# Mutational analysis of a minibinder against a Lipo-like protein from Oscillatoriaceae

The target was a Lipo-like protein from Oscillatoriaceae, and the sequence used may represent a single domain of it.

Target sequence: MKTIGSVLAIALSTAALINSTTAIAQSPTTATQFSSVSGTVTYRQRIALPPNALVQVQLQDTSKQDTAAVVIGEQIIPTQGRQVPFPFEINYNSNTINPRNTYTVQARIFVDNKLSFINTNSYPVITNGNPNKVEIVVNQVGSSRQPR

The binding site spanned strands and loops. The strands contributed polar residues (Gln58, Gln106, Asn139), basic residues (Arg108, Lys114) and aliphatic residues (Leu115, Ile118). The loop portion included Gln65 to Ala68, Asn119 to Ser122, and Val141 to Ser143.

The starting design was a helical minibinder of 94 residues that engaged this site mainly through helices 2 and 5.

Starting sequence: QSPIEKFIEYIEKRGKESILTLFKFYENQGNKEIRKIARKLIKEVESGDYSNVEKYLKELYKLMKSKGYKESVKDLWDYFKDEMGEDFAKILKQ

Structure prediction before any mutation:
């Protein structure tokens, strides 16, 4: 979880900070190069999502085993009546990638602000020979259907 | 009705798949200690022997909180609050 910290534009990436009034102070040589992680989020359960469902996809640095992952990119996808699979694309600054680090993608689906699906498998990306495109399968959590 | 009895009743009425999905997430996404507790919870659910489920849930919650897994803490809290009621979810904080 990212702290809100009053600086909303910085919570997801440095892109908003780069657009601040102080961005002009940087050297003329840009070090920023963007790449993306893309793919789909799907599930195998035969459950239709209501129009207010949201898909959350996070690109995380999961290198440190003793602490929670650091979110380095996020996409929120309002479903608006669409059903699985949901395409996603998360941009990141490739110059901030450490080749010895591990990066993964995590997905959640929320229905009425309630967690309804989450991935159980790990989806490594970017480094250590891993791809930049993944097909994420999420599984149902909680009672999105009638119990009987 | 004890917490264990409420847990068993929930599983019998709703099935194991939902809560196993959440525990399998922790088994694959948590640190070594979190993964170990998640495996214990999975084994209890699969075996139907819930003797330690309350103990392991409290340990999981406390460990995730102490290690800064804020989203995972919220996921666990919200799951039990939404599925079994706030009074049951409060057990995690004990």
């Amino acid at each position: 979880m990212k702290t809100i910290g009053s600086v909303l534009a910085i919570a997801l990436s440095t892109a908003a900070l780069i657009n601040s009034t102080t961005a002009i102070a940087q050297s003329p040589t840009t070090a920023t190069q963007f790449s993306s992680v893309s793919g789909t989020v799907t599930y195998r359960q035969r459950i239709a999502l209501p129009p207010n469902a949201l898909v959350q996809v996070q690109l995380q640095d999961t290198s440190k085993q003793d602490t929670a992952a650091v979110v380095i990119g996020e996409q929120i996808i309002p479903t608006q009546g669409r059903q699985v699979p949901f395409p996603f694309e998360i941009n990141y600054n490739s110059n901030t990638i450490n080749p010895r680090n591990t990066y993964t993608v995590q997905a959640r689906i929320f229905v009425d602000n309630k967690l309804s699906f989450i991935n159980t498998n790990s989806y490594p990306v970017i480094t250590n020979g891993n791809p930049n495109k993944v097909e994420i399968v999420v599984n149902q959590v909680g009672s999105s259907r009638q119990p009987r | 009705q004890s917490p264990i009895e409420k847990f068993i009743e929930y599983i019998e009425k709703r099935g194991k798949e939902s809560i196993l999905t959440l525990f399998k997430f922790y088994e694959n996404q948590g640190n070594k200690e979190i993964r170990k507790i998640a495996r214990k919870l999975i084994k209890e659910v699969e075996s139907g022997d819930y003797s330690n489920v309350e103990k392991y849930l409290k340990e999981l919650y406390k460990l995730m909180k102490s290690k800064g897994y804020k989203e995972s803490v919220k996921d666990l809290w919200d799951y039990f609050k939404d599925e079994m009621g706030e009074d049951f979810a409060k057990i995690l904080k004990q």

Each trial mutated the incumbent, the best design up to that point, and was compared with it. All structures and all gains, losses and neutral effects described here were computed rather than measured.

## 1. Asp75Glu

Asp75Glu was predicted to cause a large decline in affinity relative to the starting design. In binder helix 5, Asp75 had formed a salt bridge with target Arg108 and rested against Leu115. Glutamate retained the charge and added a methylene group, yet the variant could not be placed reliably on the target. The contacts did not explain so large an effect, and the mutation was not kept.

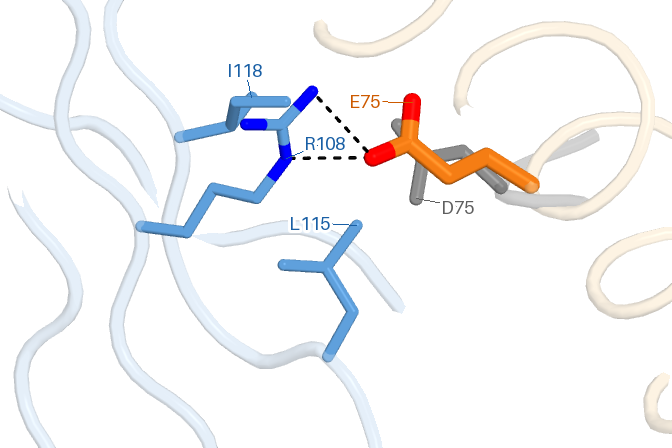
Asp75Glu is shown with target Arg108, Leu115 and Ile118, with the old side chain in gray, the new one in orange and target residues in blue. Each close-up shows one of several predicted models, with close polar atoms joined by dashes; only those that persist from model to model count as bonds in the text.

## 2. Asp82Ser

Bearing Asp82Ser, the binder was predicted to bind much less strongly. Asp82, further along helix 5, had lain against target Lys114, and the serine variant yielded no dependable binding geometry. Although no salt bridge had been assigned to this pair, the shorter, neutral serine may have given up both contact and favorable charge near the lysine. The starting design remained the incumbent.

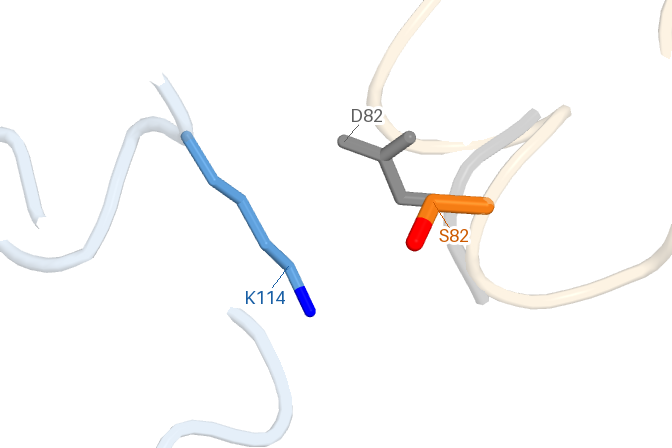
The Asp82Ser variant is superimposed on the earlier design's pose, beside target Lys114.

## 3. Lys67Arg and Glu71Arg

Lys67Arg with Glu71Arg appeared highly detrimental to predicted binding. Binder Lys67, in helix 4, had only grazed target Asp66 to Ala68, whereas Glu71, in helix 5, had hydrogen bonded to target Gln58 and paired with Arg108. The variant's position on the target was uncertain. Repulsion between the new Arg71 and target Arg108 was a plausible cause, but the mutations were not separated. Both were discarded.

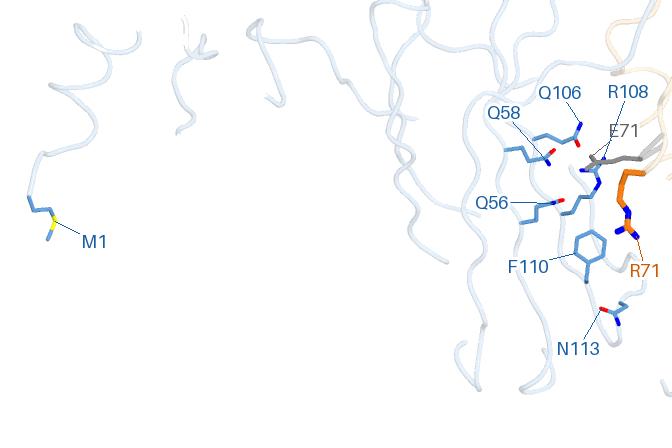
Glu71Arg is shown among target residues including Gln56, Gln58, Gln106 and Arg108.

## 4. Ser72Glu and Asp75Glu

With Ser72Glu and Asp75Glu made together, recognition of the target was expected to improve greatly. Both positions lay in helix 5. Glu75 preserved the aspartate's salt bridge to target Arg108 and its contact with Leu115, while residue 72 made no persistent target contact before or after mutation. Elsewhere, binder Asn28 gained contact with target Ser122, and binder Glu71 lost its hydrogen bond to Gln58.

Because Asp75Glu alone had fared badly in trial 1, Ser72Glu made the difference in this background, although it was never tested by itself. Extra negative charge near Arg108 or better helix formation may have contributed, but the contacts did not establish a mechanism. The double mutant became the incumbent.

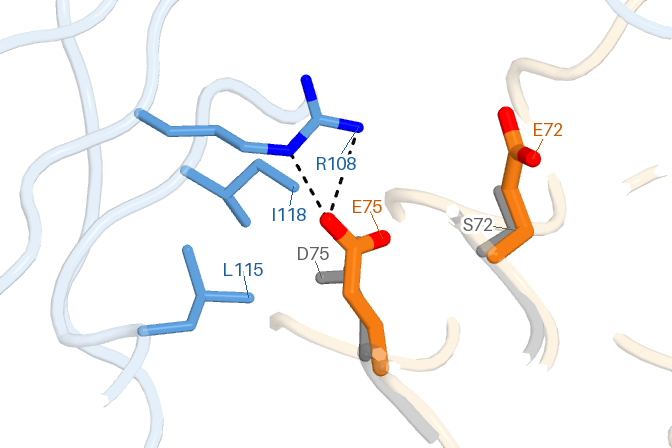
Asp75Glu and Ser72Glu are shown with target Arg108, Leu115 and Ile118.

## 5. Glu71Tyr

Glu71Tyr, compared with the new incumbent, was predicted to reduce affinity sharply. The glutamate's salt bridge with target Arg108 gave way to marginal contacts between the tyrosine and Gln56, Gln58 and Arg108. Binder Asn28 also lost its contact with Ser122, while binder Arg14 gained a hydrogen bond to Ser143. The bulky ring apparently found little to engage on this polar surface in exchange for the lost charge pairing. The mutation was rejected.

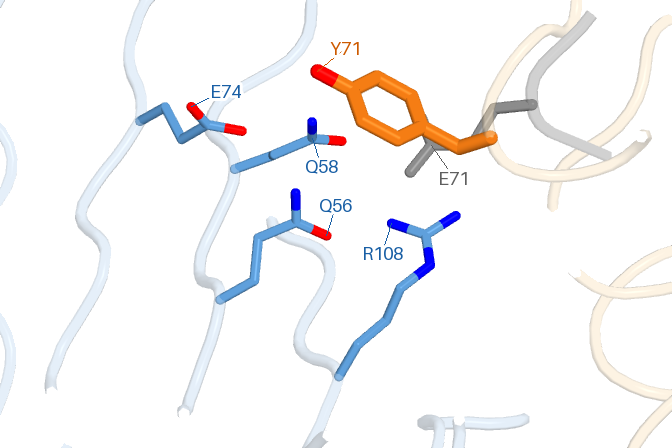
Glu71Tyr is shown with target Gln56, Gln58, Glu74 and Arg108.

## 6. Phe25His

Binding was evaluated for Phe25His, which was predicted to help. In binder helix 2, Phe25 had sat against target Gln106 and Ile118. Histidine maintained that packing and added hydrogen bonds to Arg108 and the backbone of Asn119. The imidazole ring probably suited this partly polar site because it combined a flat surface with nitrogen atoms able to donate and accept hydrogen bonds. Phe25His joined Ser72Glu and Asp75Glu in the incumbent.

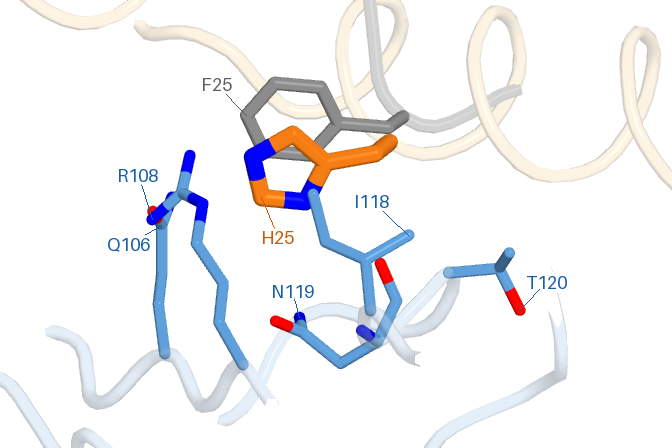
Phe25His is shown with target Gln106, Arg108, Ile118, Asn119 and Thr120.

## 7. His25Phe and Met64Leu

For His25Phe with Met64Leu, the predicted affinity declined from that of the incumbent. The restored phenylalanine still contacted target Gln106 and Ile118 but lacked the hydrogen bonds to Arg108 and Asn119. Binder residue 64, in helix 4, had no lasting target contact in either form. Binder Glu72 gained a salt bridge to Arg108, and Asn28 shifted its hydrogen bond from the backbone of target Thr120 to that of Asn121. The decline agreed with the preference for histidine in trial 6, although Met64Leu may also have contributed. Neither mutation was retained.

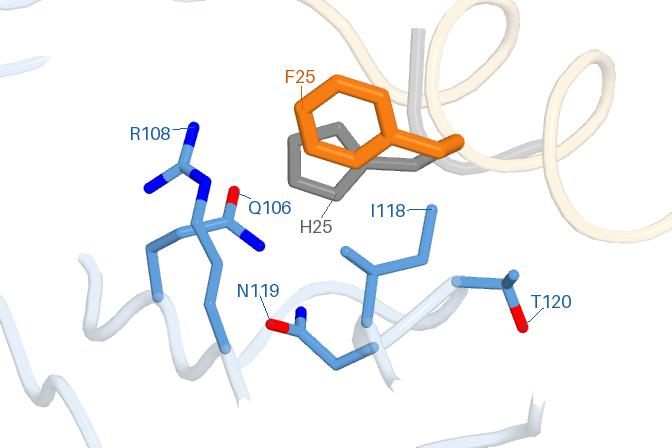
His25Phe is shown with target Gln106, Arg108, Ile118, Asn119 and Thr120.

## 8. Lys24Thr and Asn31His

Carrying Lys24Thr and Asn31His, the binder was predicted to bind with about the same strength. Thr24, in helix 2, lay against target Thr120 as the lysine had. In the following binder loop, His31 kept the asparagine's hydrogen bond to the Gln65 backbone, added one to the Asp66 backbone and pressed against both residues. Binder Gln29 also gained a hydrogen bond to the backbone of Asn121. These additions brought no evident net benefit, and the incumbent stood.

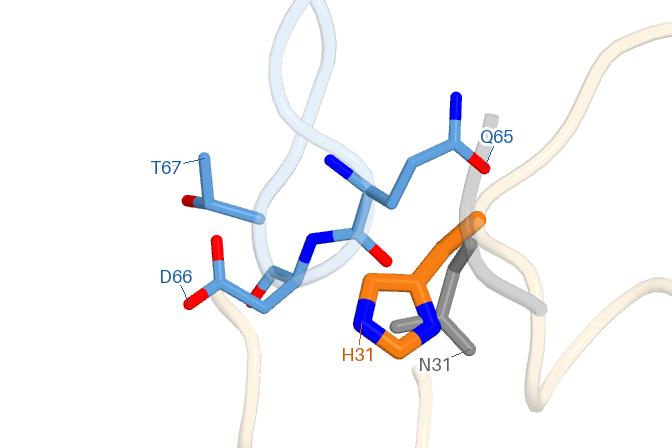
Asn31His is shown with target Gln65, Asp66 and Thr67.

## 9. Glu12Asp

Glu12Asp appeared inconsequential for predicted binding. Neither side chain at this helix 1 position engaged the target consistently, so shortening it while retaining its charge presumably left the interface undisturbed. The mutation was not adopted.

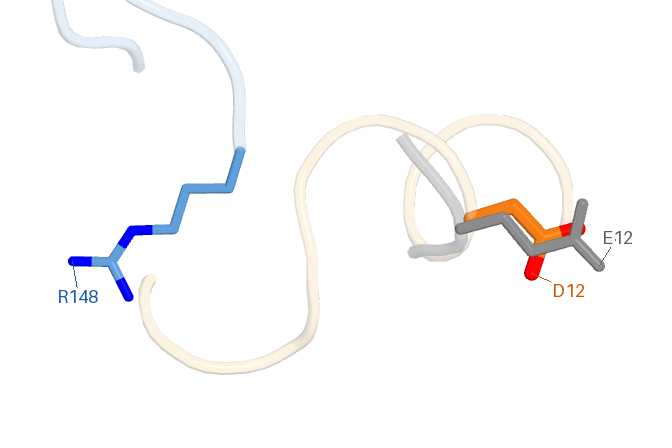
Glu12Asp is shown with target Arg148.

## 10. Glu17Phe

With Glu17Phe in place, recognition of the target was expected to deteriorate. Glu17, in binder helix 2, had made no sustained target contact, whereas the phenylalanine reached Asn139. The new contact did not account for the decline, though a polar asparagine may have been a poor partner for a hydrophobic ring at the interface edge. Glu17 was retained.

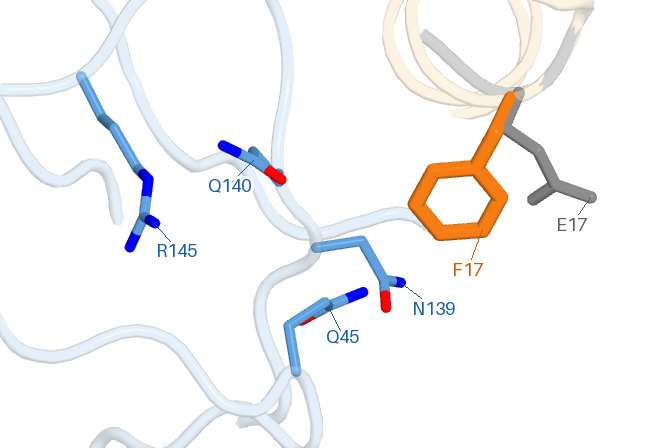
Glu17Phe is shown with target Gln45, Asn139, Gln140 and Arg145.

## 11. His25Leu and Lys67Tyr

His25Leu with Lys67Tyr was predicted to reduce affinity substantially, and no reliable complex emerged. Leucine could reproduce neither the flat ring that His25 had set against target Gln106 and Ile118 nor its hydrogen bonds to Arg108 and Asn119. Binder Lys67 had merely brushed the Asp66 to Ala68 loop. Loss of histidine was a plausible cause, but the bulky tyrosine could not be excluded. Both mutations were dropped.

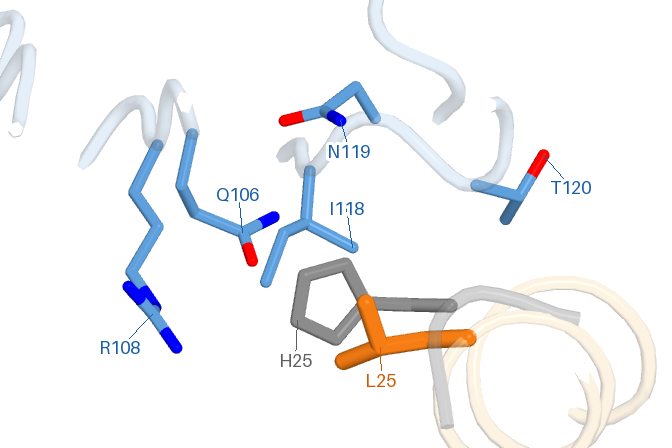
His25Leu is shown with target Gln106, Arg108, Ile118, Asn119 and Thr120.

## 12. Lys13Tyr and Glu83Asp

The combination of Lys13Tyr and Glu83Asp hurt predicted binding. Binder residue 13, in helix 1, had no stable target contact in either form. Glu83, in helix 5, had paired with target Lys114, contacted Gly142 and Ser143, and hydrogen bonded to the Ser143 backbone. Asp83 kept only the salt bridge. This suggested that glutamate's length was needed to reach both the lysine and the loop, although Glu83Asp was not tested alone. The incumbent was unchanged.

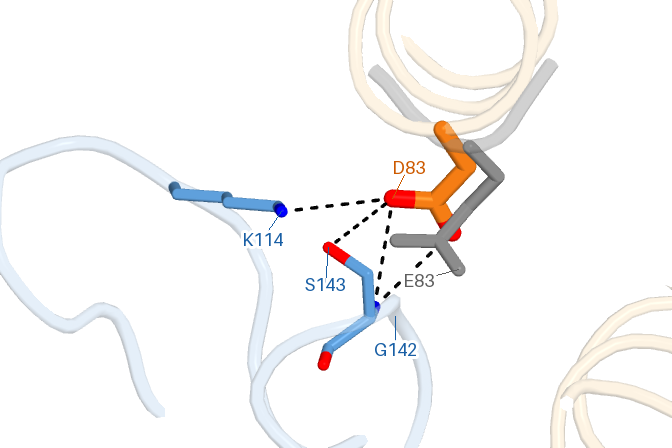
Glu83Asp is shown with target Lys114, Gly142 and Ser143.

## 13. Tyr69Phe and Glu71Ser

For Tyr69Phe with Glu71Ser, predicted affinity showed no clear departure from the incumbent. In the binder loop preceding helix 5, Phe69 preserved the tyrosine's packing against target Thr67 and Ala68 but lost the hydrogen bond to the Thr67 backbone. Glu71 by now only skimmed target Gln58, and Ser71 made no regular contact. Binder Gln29 gained a hydrogen bond to the Asn121 backbone, and binder Tyr79 gained contact with Val141.

The tyrosine hydroxyl and the charge at position 71 thus seemed dispensable in this background, unless the gains elsewhere offset their loss. Neither mutation was carried forward.

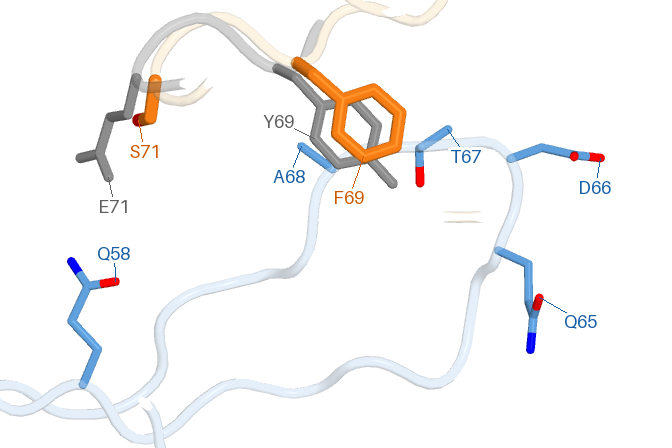
Tyr69Phe and Glu71Ser are shown with target Gln58 and Gln65 to Ala68.

## 14. Glu12Lys

Bearing Glu12Lys, the binder was predicted to bind about as strongly as before. Like glutamate and aspartate, lysine at this helix 1 position formed no persistent target contact. Tolerance of charge reversal supported the inference that residue 12 lay outside the working interface. The incumbent was kept.

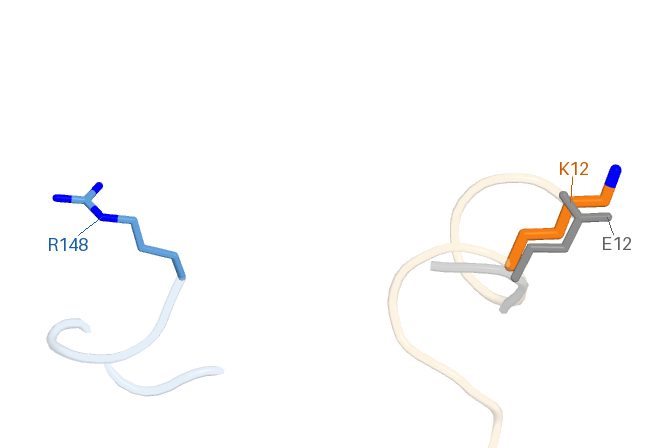
Glu12Lys is shown with target Arg148.

## 15. Glu72Asp and Glu75Ala

Glu72Asp with Glu75Ala appeared strongly detrimental to predicted binding. Ala75 lost the glutamate's salt bridge to target Arg108 and retained only slight contact with Leu115. Asp72 formed its own salt bridge with Arg108, which Glu72 had scarcely reached. Binder His25 lost its hydrogen bond to Arg108 and gained one to Gln106, and binder Glu71 came close to the like-charged target Glu74.

An acid at position 72 therefore seemed unable to replace Glu75, which may have both positioned Arg108 for His25 and covered Leu115. The individual effects were not resolved, and both mutations were rejected.

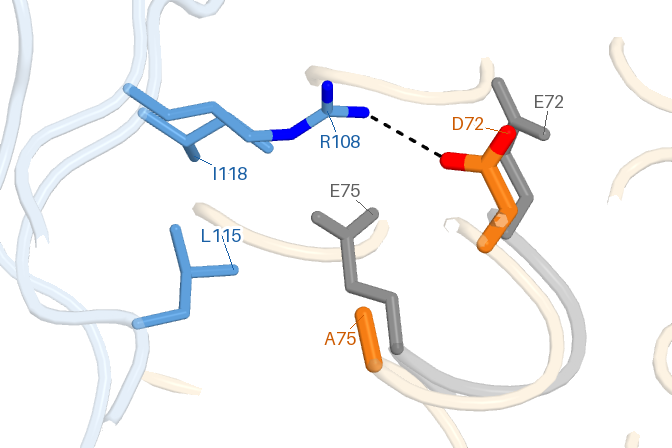
Glu75Ala and Glu72Asp are shown with target Arg108, Leu115 and Ile118.

## Final design and requirements of the target

The best design overall was that of trial 6, carrying Phe25His, Ser72Glu and Asp75Glu. It was predicted to bind far better than the starting design, and its interface was modelled with confidence.

Final sequence: QSPIEKFIEYIEKRGKESILTLFKHYENQGNKEIRKIARKLIKEVESGDYSNVEKYLKELYKLMKSKGYKEEVKELWDYFKDEMGEDFAKILKQ

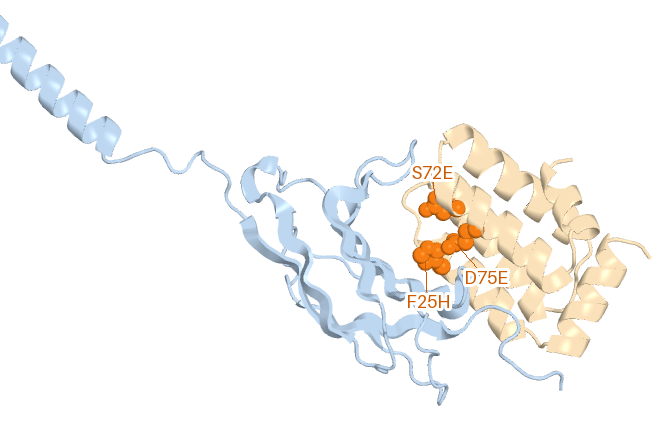
The final complex is shown with the target in pale blue, the binder in pale orange and side chains that differ from the start as orange spheres.

The predictions favored a binder organized around target Arg108. At binder position 25, they favored histidine, a polar ring that packed against Gln106 and Ile118 while hydrogen bonding to Arg108 and the Asn119 backbone. At position 75, they favored glutamate spanning Arg108 and Leu115, but only in the company of Glu72. At position 83, they pointed to an acid long enough to reach both Lys114 and the Gly142 to Ser143 loop.

Binder Arg14, Ser18, Thr21 and Asn28 supplied further contacts around target Thr120 to Ser122 and Asn139 to Ser143, but were not varied. An aromatic ring at binder position 69 covered target Thr67 and Ala68, while position 12 tolerated either charge.

The predictions disfavored serine in place of Asp82 and phenylalanine at position 17 or 25. They also argued against tyrosine at position 71, where serine was tolerated in a later double mutant. On the less direct evidence of paired mutations, they disfavored Leu25, Arg71, Ala75 and Asp83. Overall, they favored polar and acidic side chains of suitable reach over added hydrophobic bulk.